How does a small helical protein grip a surface that is part oil and part salt? This site on a DUF5082 domain-containing protein from Eubacteriales sets leucines and aromatic rings among lysines, arginines and a glutamate. An 81-residue minibinder has to cover the greasy parts without burying charges that lack partners. Every structure and binding effect here is computed, and none is measured in a laboratory.

Target sequence: MTSAEIRENIRYNENLLYSYQNSVRQLNSKIQQLQRLRSKLQSLQGQFQGRQSTRKSKLSNISSNKLNIKMAKTYISGMNSLLNGSEYASAYNGISSSQESVNSKIRSIQREVDSYNYKVSYHRDRISYWQRQLRYADD

Starting binder: MSRRRDDDDDDDEEDEEFLKEVLEIEDSLANLVQELLNILGYDPDDEEVIEILKKLLKKFKKFNKKERKPKKDFKKYLKKK

In silico complex, binder last:
């Protein structure tokens, strides 16, 4: 093979290497975005639980204080039913499910990164091979 | 100092004060819903992620609807006082 033919093979593998390395960078950036989203969902879940816990405590204190207002009794009964109801549990568990779905997406992207990194290694080895072949070029 | 009490009249102001505090805690849910909407608008470049957040938002809206009526009825009661 001529030096020109060998250099064309190097250029071909370099172009693919750079393309795959760029894909790895873009996918890693996406993983970081998803990790930030998961942190925001965790914070939201903590605030939601904290709100619920504080409400339950305050409503329990109303019962201890033996309030006589019928409107207060109706409100307490309605809110206790809501606080122990399926809608709260569904929203709370929905945040957990959303975090697990984000985790699953991160794992899927990590597997793509691994696949591209294998291709990066392959084309780096091909470049090294053709660089060694320059020593034996038919010039 | 011992007093004879009419049960309906004497406790209203203390009860109102305490229930106003409970209502302030209830108002904080609007902030949590807004935070979820902000998350949905902040990072919308992945269709799968958008669907995850939309499903979560539906659950929050359903919960918020359920707590609106007792809260509205009690605020209306406080205005009459």
């Amino acid at each position: 093979m001529t030096s020109a033919e060998i250099r064309e093979n190097i250029r071909y593998n370099e172009n693919l290497l750079y393309s795959y390395q760029n894909s790895v960078r873009q996918l890693n950036s996406k993983i970081q975005q998803l990790q930030r989203l998961r942190s925001k969902l965790q914070s939201l879940q903590g605030q939601f639980q904290g709100r619920q816990s504080t409400r339950k405590s305050k409503l329990s204190n109303i019962s201890s204080n033996k309030l006589n207002i019928k409107m207060a009794k109706t409100y307490i009964s309605g809110m206790n039913s809501l606080l122990n109801g399926s809608e709260y549990a569904s929203a709370y568990n929905g945040i957990s499910s959303s975090q697990e779905s984000v985790n699953s997406k991160i794992r899927s992207i990590q597997r793509e990164v691994d696949s591209y990194n294998y291709k990066v290694s392959y084309h780096r080895d091909r470049i090294s091979y053709w660089q060694r072949q320059l020593r034996y070029a038919d010039d | 100092m011992s007093r004879r009490r009419d049960d309906d009249d004497d406790d209203d102001e203390e009860d109102e004060e305490f229930l106003k505090e409970v209502l302030e805690i209830e108002d904080s849910l609007a902030n949590l819903v807004q935070e979820l909407l902000n998350i949905l608008g902040y990072d919308p470049d992945d269709e799968e992620v958008i669907e995850i957040l939309k499903k979560l938002l539906k659950k929050f809206k359903k919960f918020n609807k359920k707590e609106r009526k007792p809260k509205k009825d009690f605020k209306k009661y406080l205005k009459k006082k």

Substitutions are always in the binder. Each candidate is compared with the parent, meaning the best design so far.

Real talk, is L36F+L53F+F74Y bad news for binding? The binder's L36 rests on target L44, L53 on target L37, and F74 on target M71.

No, good news: predicted binding rises, and this candidate becomes the parent. The binder shifts, with F36 meeting target L34, L37 and V102, and F53 meeting target L41, S98 and V102. Y74 hydrogen-bonds to the target's M71 backbone and reaches its Y75. Larger rings may fill the hydrophobic surface better, though the three share the credit.

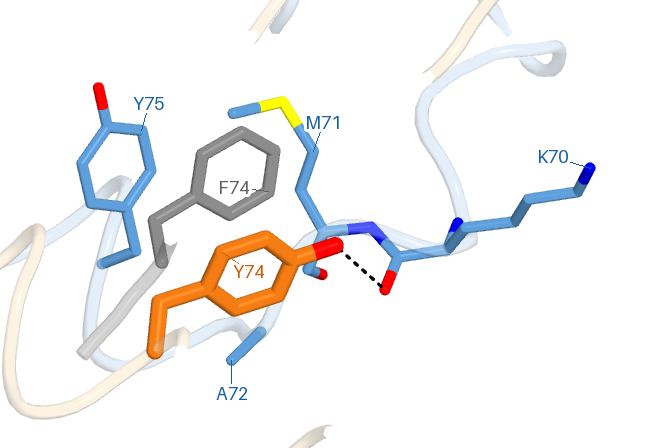
F74Y beside target K70, M71, A72 and Y75, with the old side chain gray, the new one orange and the target's residues blue. The close-ups each come from a single predicted structure, whose polar contacts are dashed; some don't hold up in repeat predictions, and the text doesn't count them.

Should F18Q+L29Y+I39E+L56F go into an affinity-maturation round? In the parent's first helix, F18 lies along target R51, T54, R55 and K58, L29 touches target L44, and I39 covers target K30, Q33 and L34. In its second, L56 meets target G94 and I95.

No; it seems to undermine predicted binding. The binder adopts a different pose, with Y29 over at target F48 and Y88, F56 on target L44 and I95, and Q18 nearly out of contact. E39 bonds to target K40 through its backbone. Losing two nonpolar side chains while enlarging two others may disfavor the old fit.

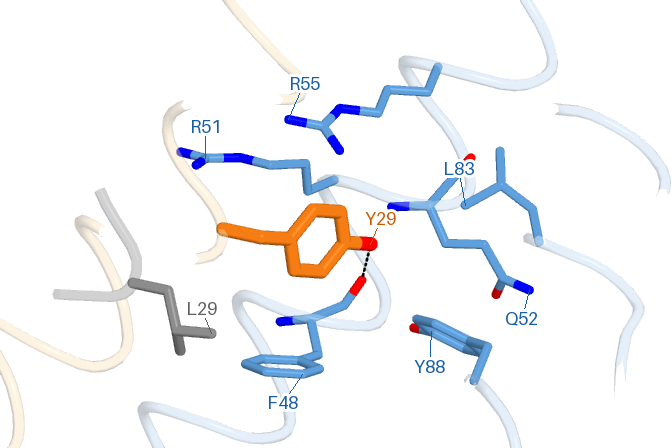
L29Y with target F48, R51, R55 and Y88, the old binder laid onto the new pose.

Assume D9E+L32Y were introduced, where D9 has no lasting contact and L32 sits against target L37, K40, L41 and L44. Is binding predicted to drop?

Yes, it is predicted to drop sharply. Y32 keeps the same neighbors and E9 stays off the target, so the contacts do not explain the size of the loss.

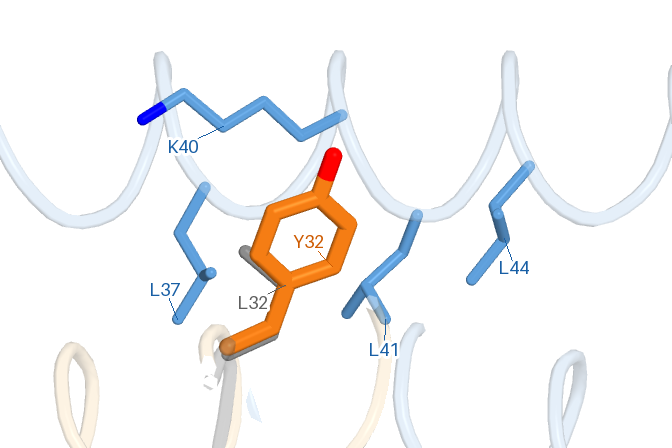
L32Y among target L37, K40, L41 and L44.

How would you describe the impact of S28K+L32Y+K59A+N64D? S28 touches target L44, and L32 has the neighbors just named. K59 grazes target S90, A91 and G94, while N64 has no regular partner.

Positive, by prediction, and this is the new parent. K28 and Y32 keep their predecessors' contacts, D64 stays free, and A59 settles on target S90 and A91, where a small side chain may fit more easily. The binder's E21 also gains a salt bridge to target R51. Since L32Y now appears in both a loss and a gain, its effect cannot be read apart from its companions.

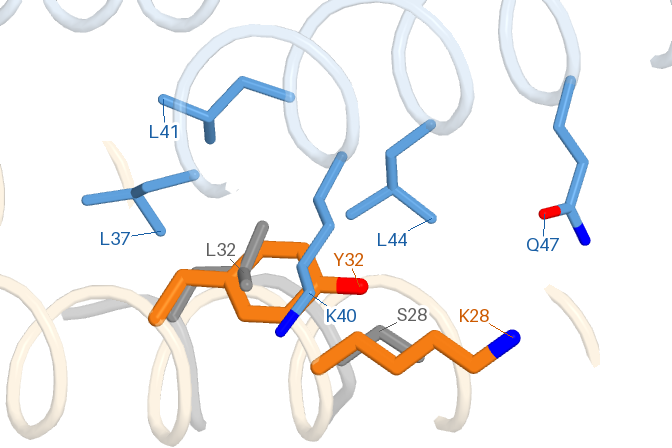
L32Y and S28K with target L37, K40, L41, L44 and Q47.

Is F18P+E21H bad news for binding? F18 lies on target R51, T54 and R55, while E21 pairs with target R51 and hydrogen-bonds to target Q47.

Yes, predicted binding suffers badly. P18 loses contact and H21 only brushes target R51. Proline probably disturbs the helix, and histidine lacks the negative charge that the salt bridge needs.

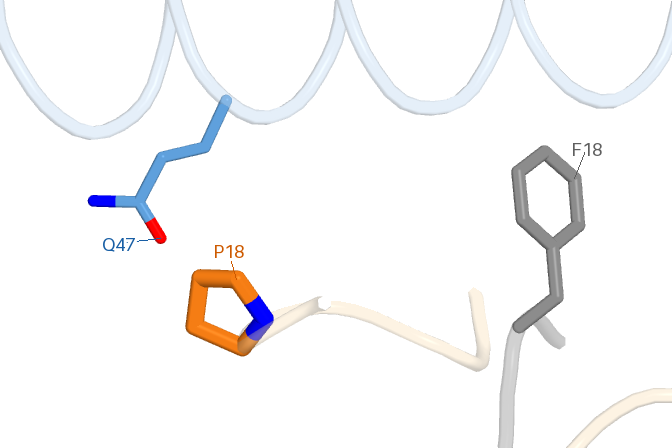
F18P with target Q47, the old binder laid onto the new pose.

Does P70R+Y77D+K81S belong in a maturation round? P70 sits on target Y75, G78 and M79, Y77 leans on target M71, and the terminal K81 is unengaged.

It is optional; predicted binding seems unaffected, and the parent stays. R70 hydrogen-bonds to the target's G78 backbone and reaches its L82, while D77 and S81 merely skim target M71. Gains and losses may cancel.

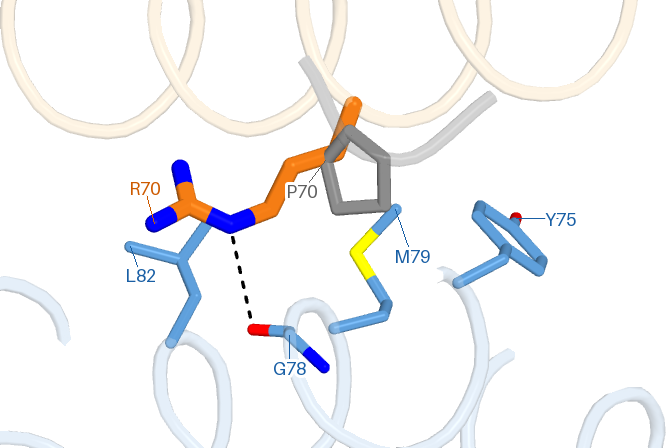
P70R beside target Y75, G78, M79 and L82.

Suppose we introduce E21R+E35W+F60T. E21 pairs with target R51, E35 pairs with target K40 and touches its L37, and F60 nestles against target F48, A91 and I95. Is binding predicted to drop?

Yes, steeply, and no reliable bound arrangement emerges. Plausible causes include placing arginine opposite arginine, removing the partner of target K40, and taking a ring out of the hydrophobic center.

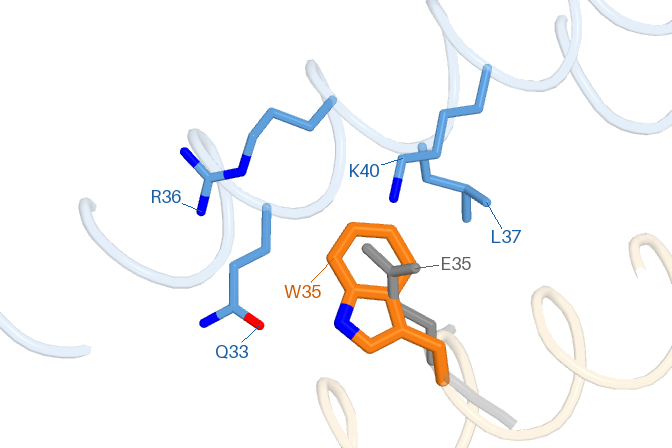
E35W near target Q33, R36, L37 and K40.

What is the impact of V22E+K28N+V49S+F63Y? V22 touches target R51, K28 touches target L44, and V49 grazes target S101 and K105. F63 sits among target F48, L82, E87 and Y88.

Negative, the predictions suggest. Y63 keeps those neighbors and adds a hydrogen bond to target Q52, and S49 bonds to target S101. However, E22 and N28 hardly reach the target, and the binder's F18 loses contacts. The new hydrogen bonds may not repay the lost packing.

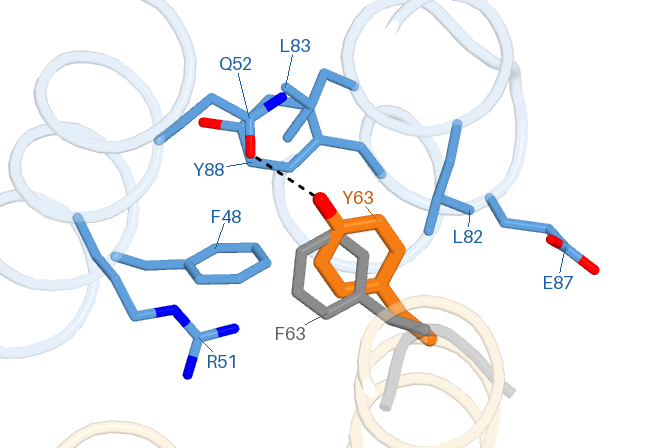
F63Y among target F48, Q52, L82, E87 and Y88.

Frankly, is L29I+Y32P+I39L+F63W bad news? L29 meets target L44, Y32 spans target L37 to L44, I39 covers target K30, Q33 and L34, and F63 lies between target F48 and Y88.

Yes, predicted binding suffers greatly, and the binder has no dependable placement. A proline in the middle of the first helix is a likely culprit, though tryptophan could also crowd the space at binder position 63.

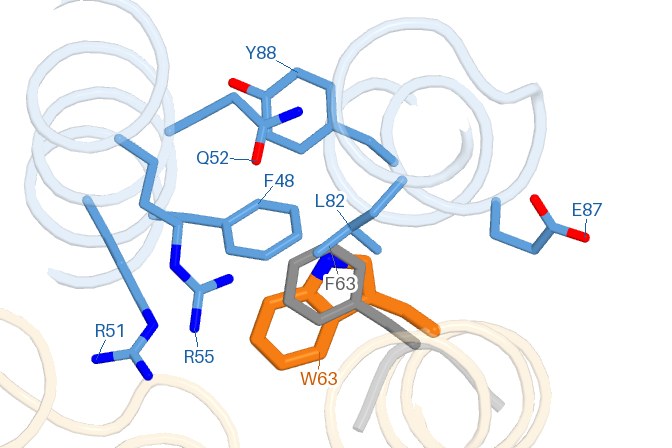
F63W with target F48, R51, L82, E87 and Y88.

Should F36I+I39W+F63V+P70V go forward for maturation? F36 touches target L34, L37, S101, V102 and K105, with I39 nearby on target K30, Q33 and L34. F63 lies against target F48, L82, E87 and Y88, and P70 against target Y75, G78 and M79.

No; it seems to undermine modelled binding severely. The binder slides, leaving I36 on target L44 and W39 on target K40. V70 keeps proline's neighbors, but V63 no longer reaches target F48 or L82. Smaller branched side chains probably cannot fill the spaces the two rings occupied.

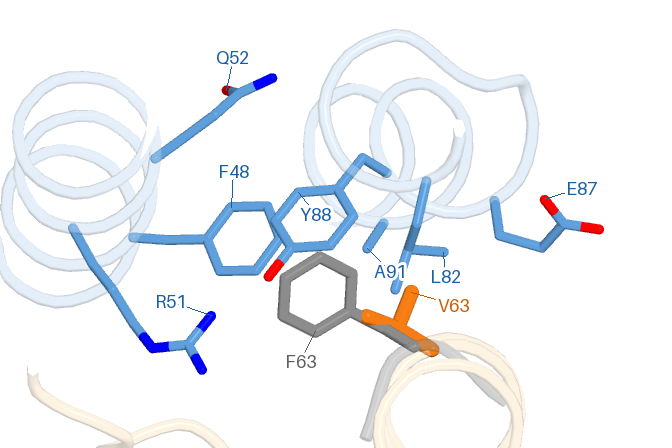
F63V with target F48, L82, E87, Y88 and A91.

Assume F36R+L56S were made, replacing the ring between target L34, L37 and V102 and the leucine on target G94 and I95. Is binding predicted to drop?

Yes, by a wide margin, with no trustworthy complex to inspect. Arginine would bring a charge into a greasy patch next to target K105, and serine offers little nonpolar surface.

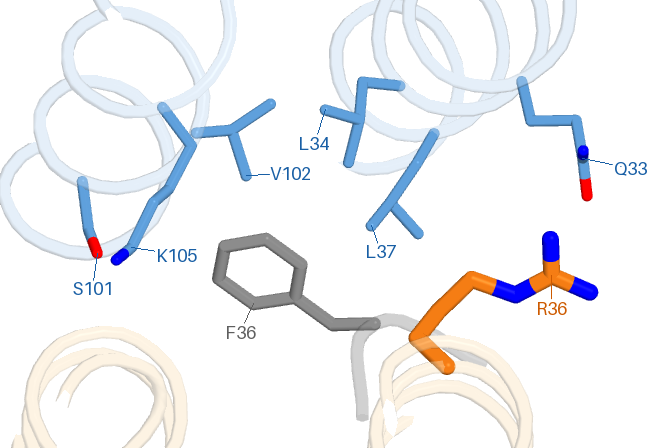
F36R with target L34, L37, V102 and K105, the variant laid onto the earlier pose.

How would you describe the effect of Y32L+A59K+Y74F, which restores three starting residues? Y32 covers target L37, K40, L41 and L44, A59 meets target S90 and A91, and Y74 meets target M71.

Strongly negative, as modelled. L32 reaches only target K40 and L41, while K59 and F74 keep the same partners. The bridge from binder E21 to target R51 disappears. Tyrosine's broader coverage at position 32 may matter in this parent, but the reversions are not tested separately.

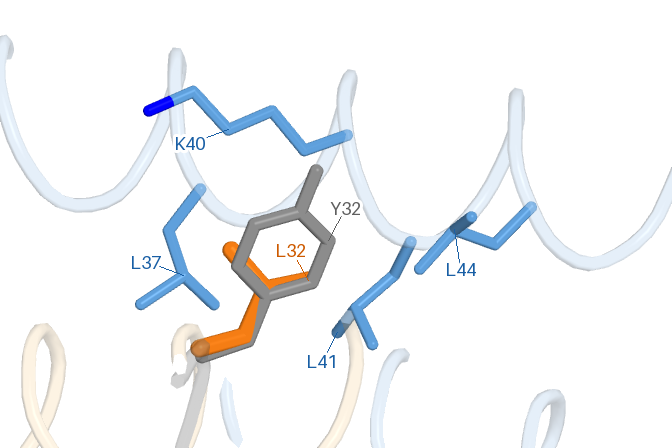
Y32L among target L37, K40, L41 and L44.

Is F60L+F63L bad news for binding? Both rings touch target F48, with F60 also on target A91 and I95, and F63 on target L82, E87 and Y88.

Yes, predicted binding suffers heavily. L60 retains only target F48, and L63 lets go of target Y88. Leucine is still hydrophobic, so the likely shortfall is in size and shape at one or both positions.

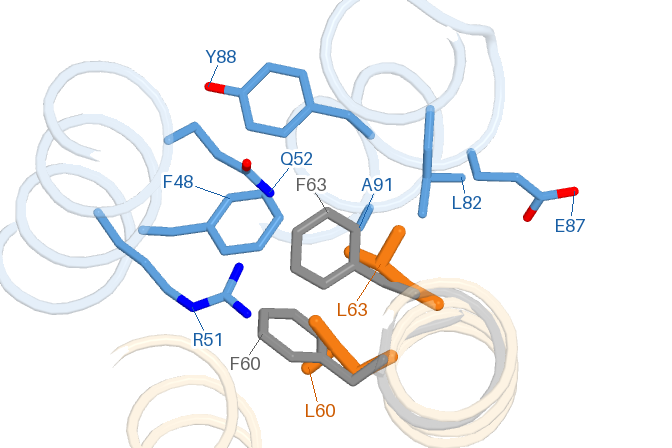
F63L and F60L with target F48, L82, E87, Y88 and A91.

Is L56F+Y77F one for the maturation round? L56 lies on target G94 and I95, and Y77 on target M71.

No; it seems to weaken computed binding greatly. F77 keeps its contact and F56 adds target A91, but the binder's F60 loses target I95. A ring at position 56 may crowd its neighbor, although the missing hydroxyl at 77 cannot be ruled out.

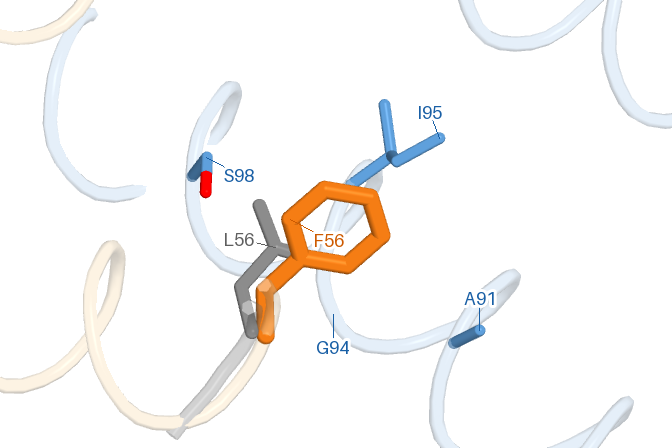
L56F against target A91, G94, I95 and S98.

Imagine introducing F18D+L19D+E35M+I52L. F18 lies along target R51, T54 and R55, and L19 brushes the same arginines. E35 pairs with target K40, and I52 rests on target S97 and S98. Is binding predicted to drop?

Yes, substantially. D18 bridges to both arginines, but the binder's E21 loses its own bridge to target R51. D19 is unengaged, M35 touches target K40 without a charge, and L52 keeps only target S97. The new ion pairs seem merely to replace older ones, and aspartate is also a poor helix former.

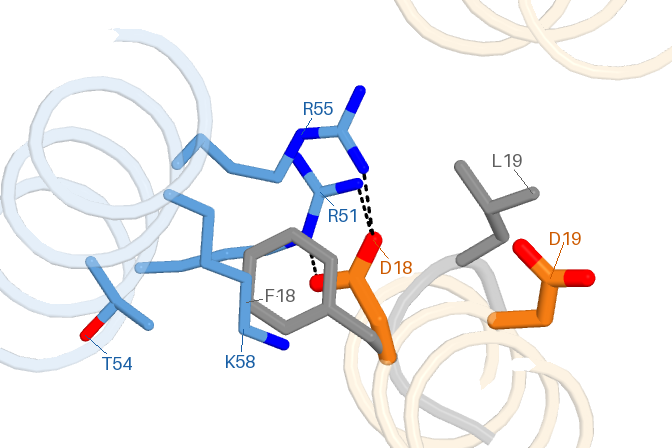
F18D and L19D near target R51, T54, R55 and K58.

How would you sum up P70R+K71L? P70 sits on target Y75, G78 and M79, and K71 only skims target Y75.

Positive, in the prediction, so it takes over as parent. R70 extends along target G78, M79 and L82, while L71 leans on target R55. Removing a lysine near that arginine may ease repulsion, and losing proline may steady the second helix. P70R was earlier part of a neutral candidate, but with other companions, so neither substitution is isolated.

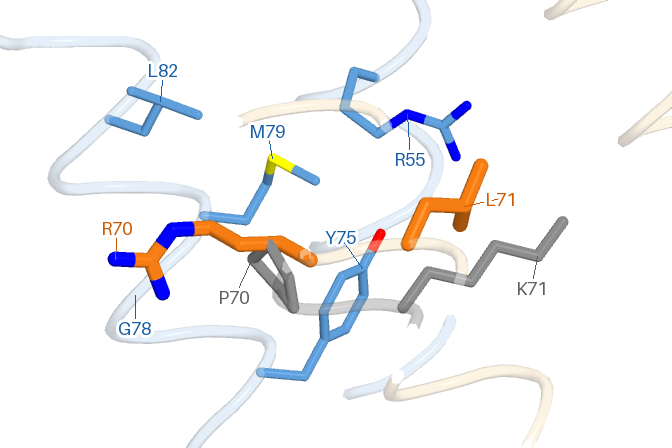
P70R and K71L with target R55, Y75, G78, M79 and L82.

Honestly, is L56A+Y77D bad news? L56 now touches target A91, G94 and I95, and Y77 touches target I69 and M71.

No, it's neutral news for predicted binding, and the parent is kept. A56 contacts only target G94, and D77 only target M71. Neither position appears to need bulk here.

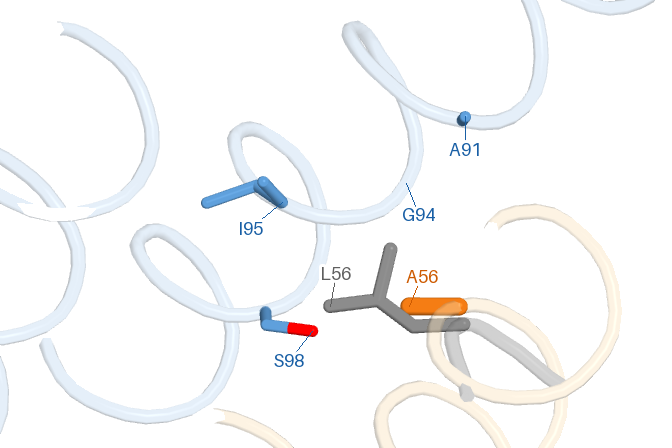
L56A beside target A91, G94, I95 and S98.

Should E14R+F53W+E67S enter the maturation round? E14 pairs with target K58, F53 lies on target L41, S98 and V102, and E67 pairs with target R51 and R55 while touching its M79.

No; it seems to erode predicted binding badly. W53 adds target L37 and a hydrogen bond to target S101, but R14 faces target K58 with a like charge, and S67 has almost no contact. The lost salt bridges probably outweigh anything the larger ring offers.

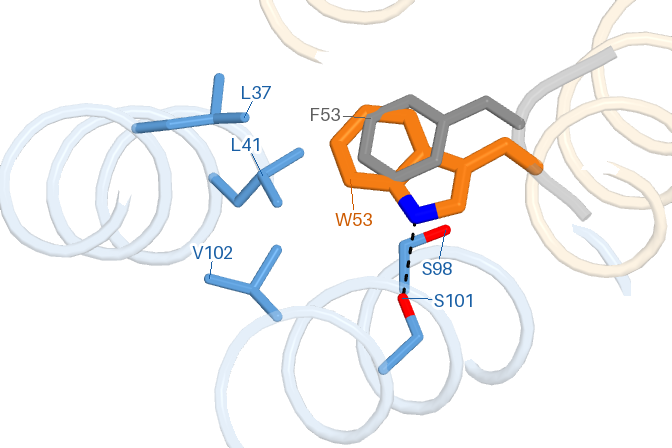
F53W among target L37, L41, S98, S101 and V102.

Assume L29P+R70V were introduced, with L29 currently on target L44 and R70 on target G78, M79 and L82. Is binding predicted to drop?

Yes, it is predicted to fall a long way. The binder shifts, P29 loses its hold, and V70 falls short of target L82. Proline probably distorts the first helix, though the shorter valine may contribute.

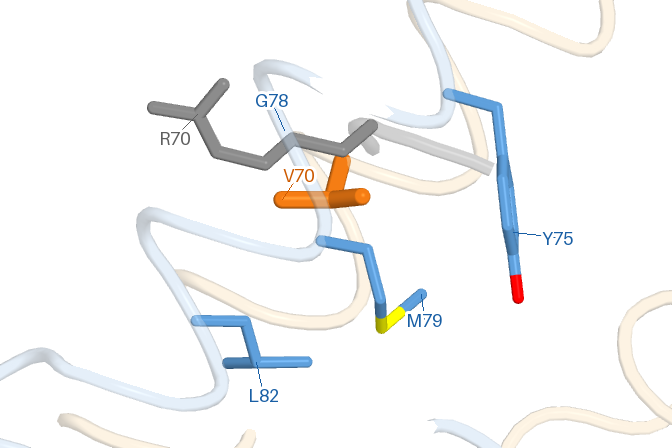
R70V beside target Y75, G78, M79 and L82.

Which design comes out on top? It is the P70R+K71L candidate, which also inherits L36F+L53F+F74Y and S28K+L32Y+K59A+N64D. Its interface is modelled with confidence, and its predicted binding is far better than that of the starting binder.

Final binder: MSRRRDDDDDDDEEDEEFLKEVLEIEDKLANYVQEFLNILGYDPDDEEVIEIFKKLLKAFKKFDKKERKRLKDYKKYLKKK

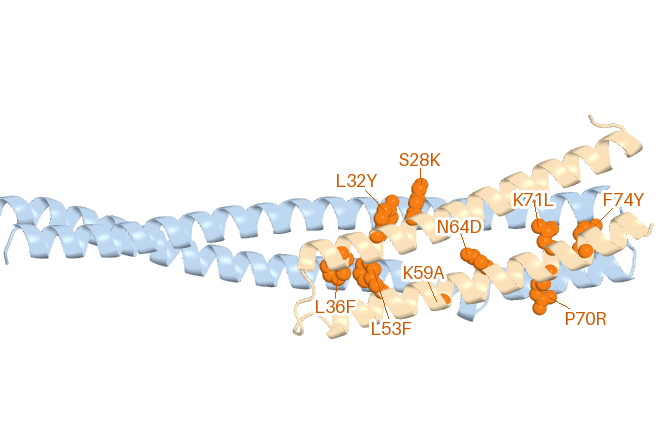
The whole final complex, with the target pale blue, the binder pale orange and the side chains that differ from the start as orange spheres.

So what does this target want? With the caution that substitutions always come in groups here, the predictions favor aromatic rings along its hydrophobic surface. Binder F36 and F53 cover target L34, L37, L41 and V102, Y32 spans target L37 to L44, and F60 and F63 flank target F48.

Around that core, the predictions favor acids facing the target's basic residues: binder E14 to K58, E35 to K40, and E67 to R51 and R55. Near target M79 and R55, they favor the binder's long R70 together with its uncharged L71. Binder position 59 does well with alanine, while 56 and 77 tolerate smaller side chains.

The predictions argue against adding prolines to the first helix, shrinking the core rings, putting a charge at binder position 36 or a ring at 56, and turning the paired acids into arginines.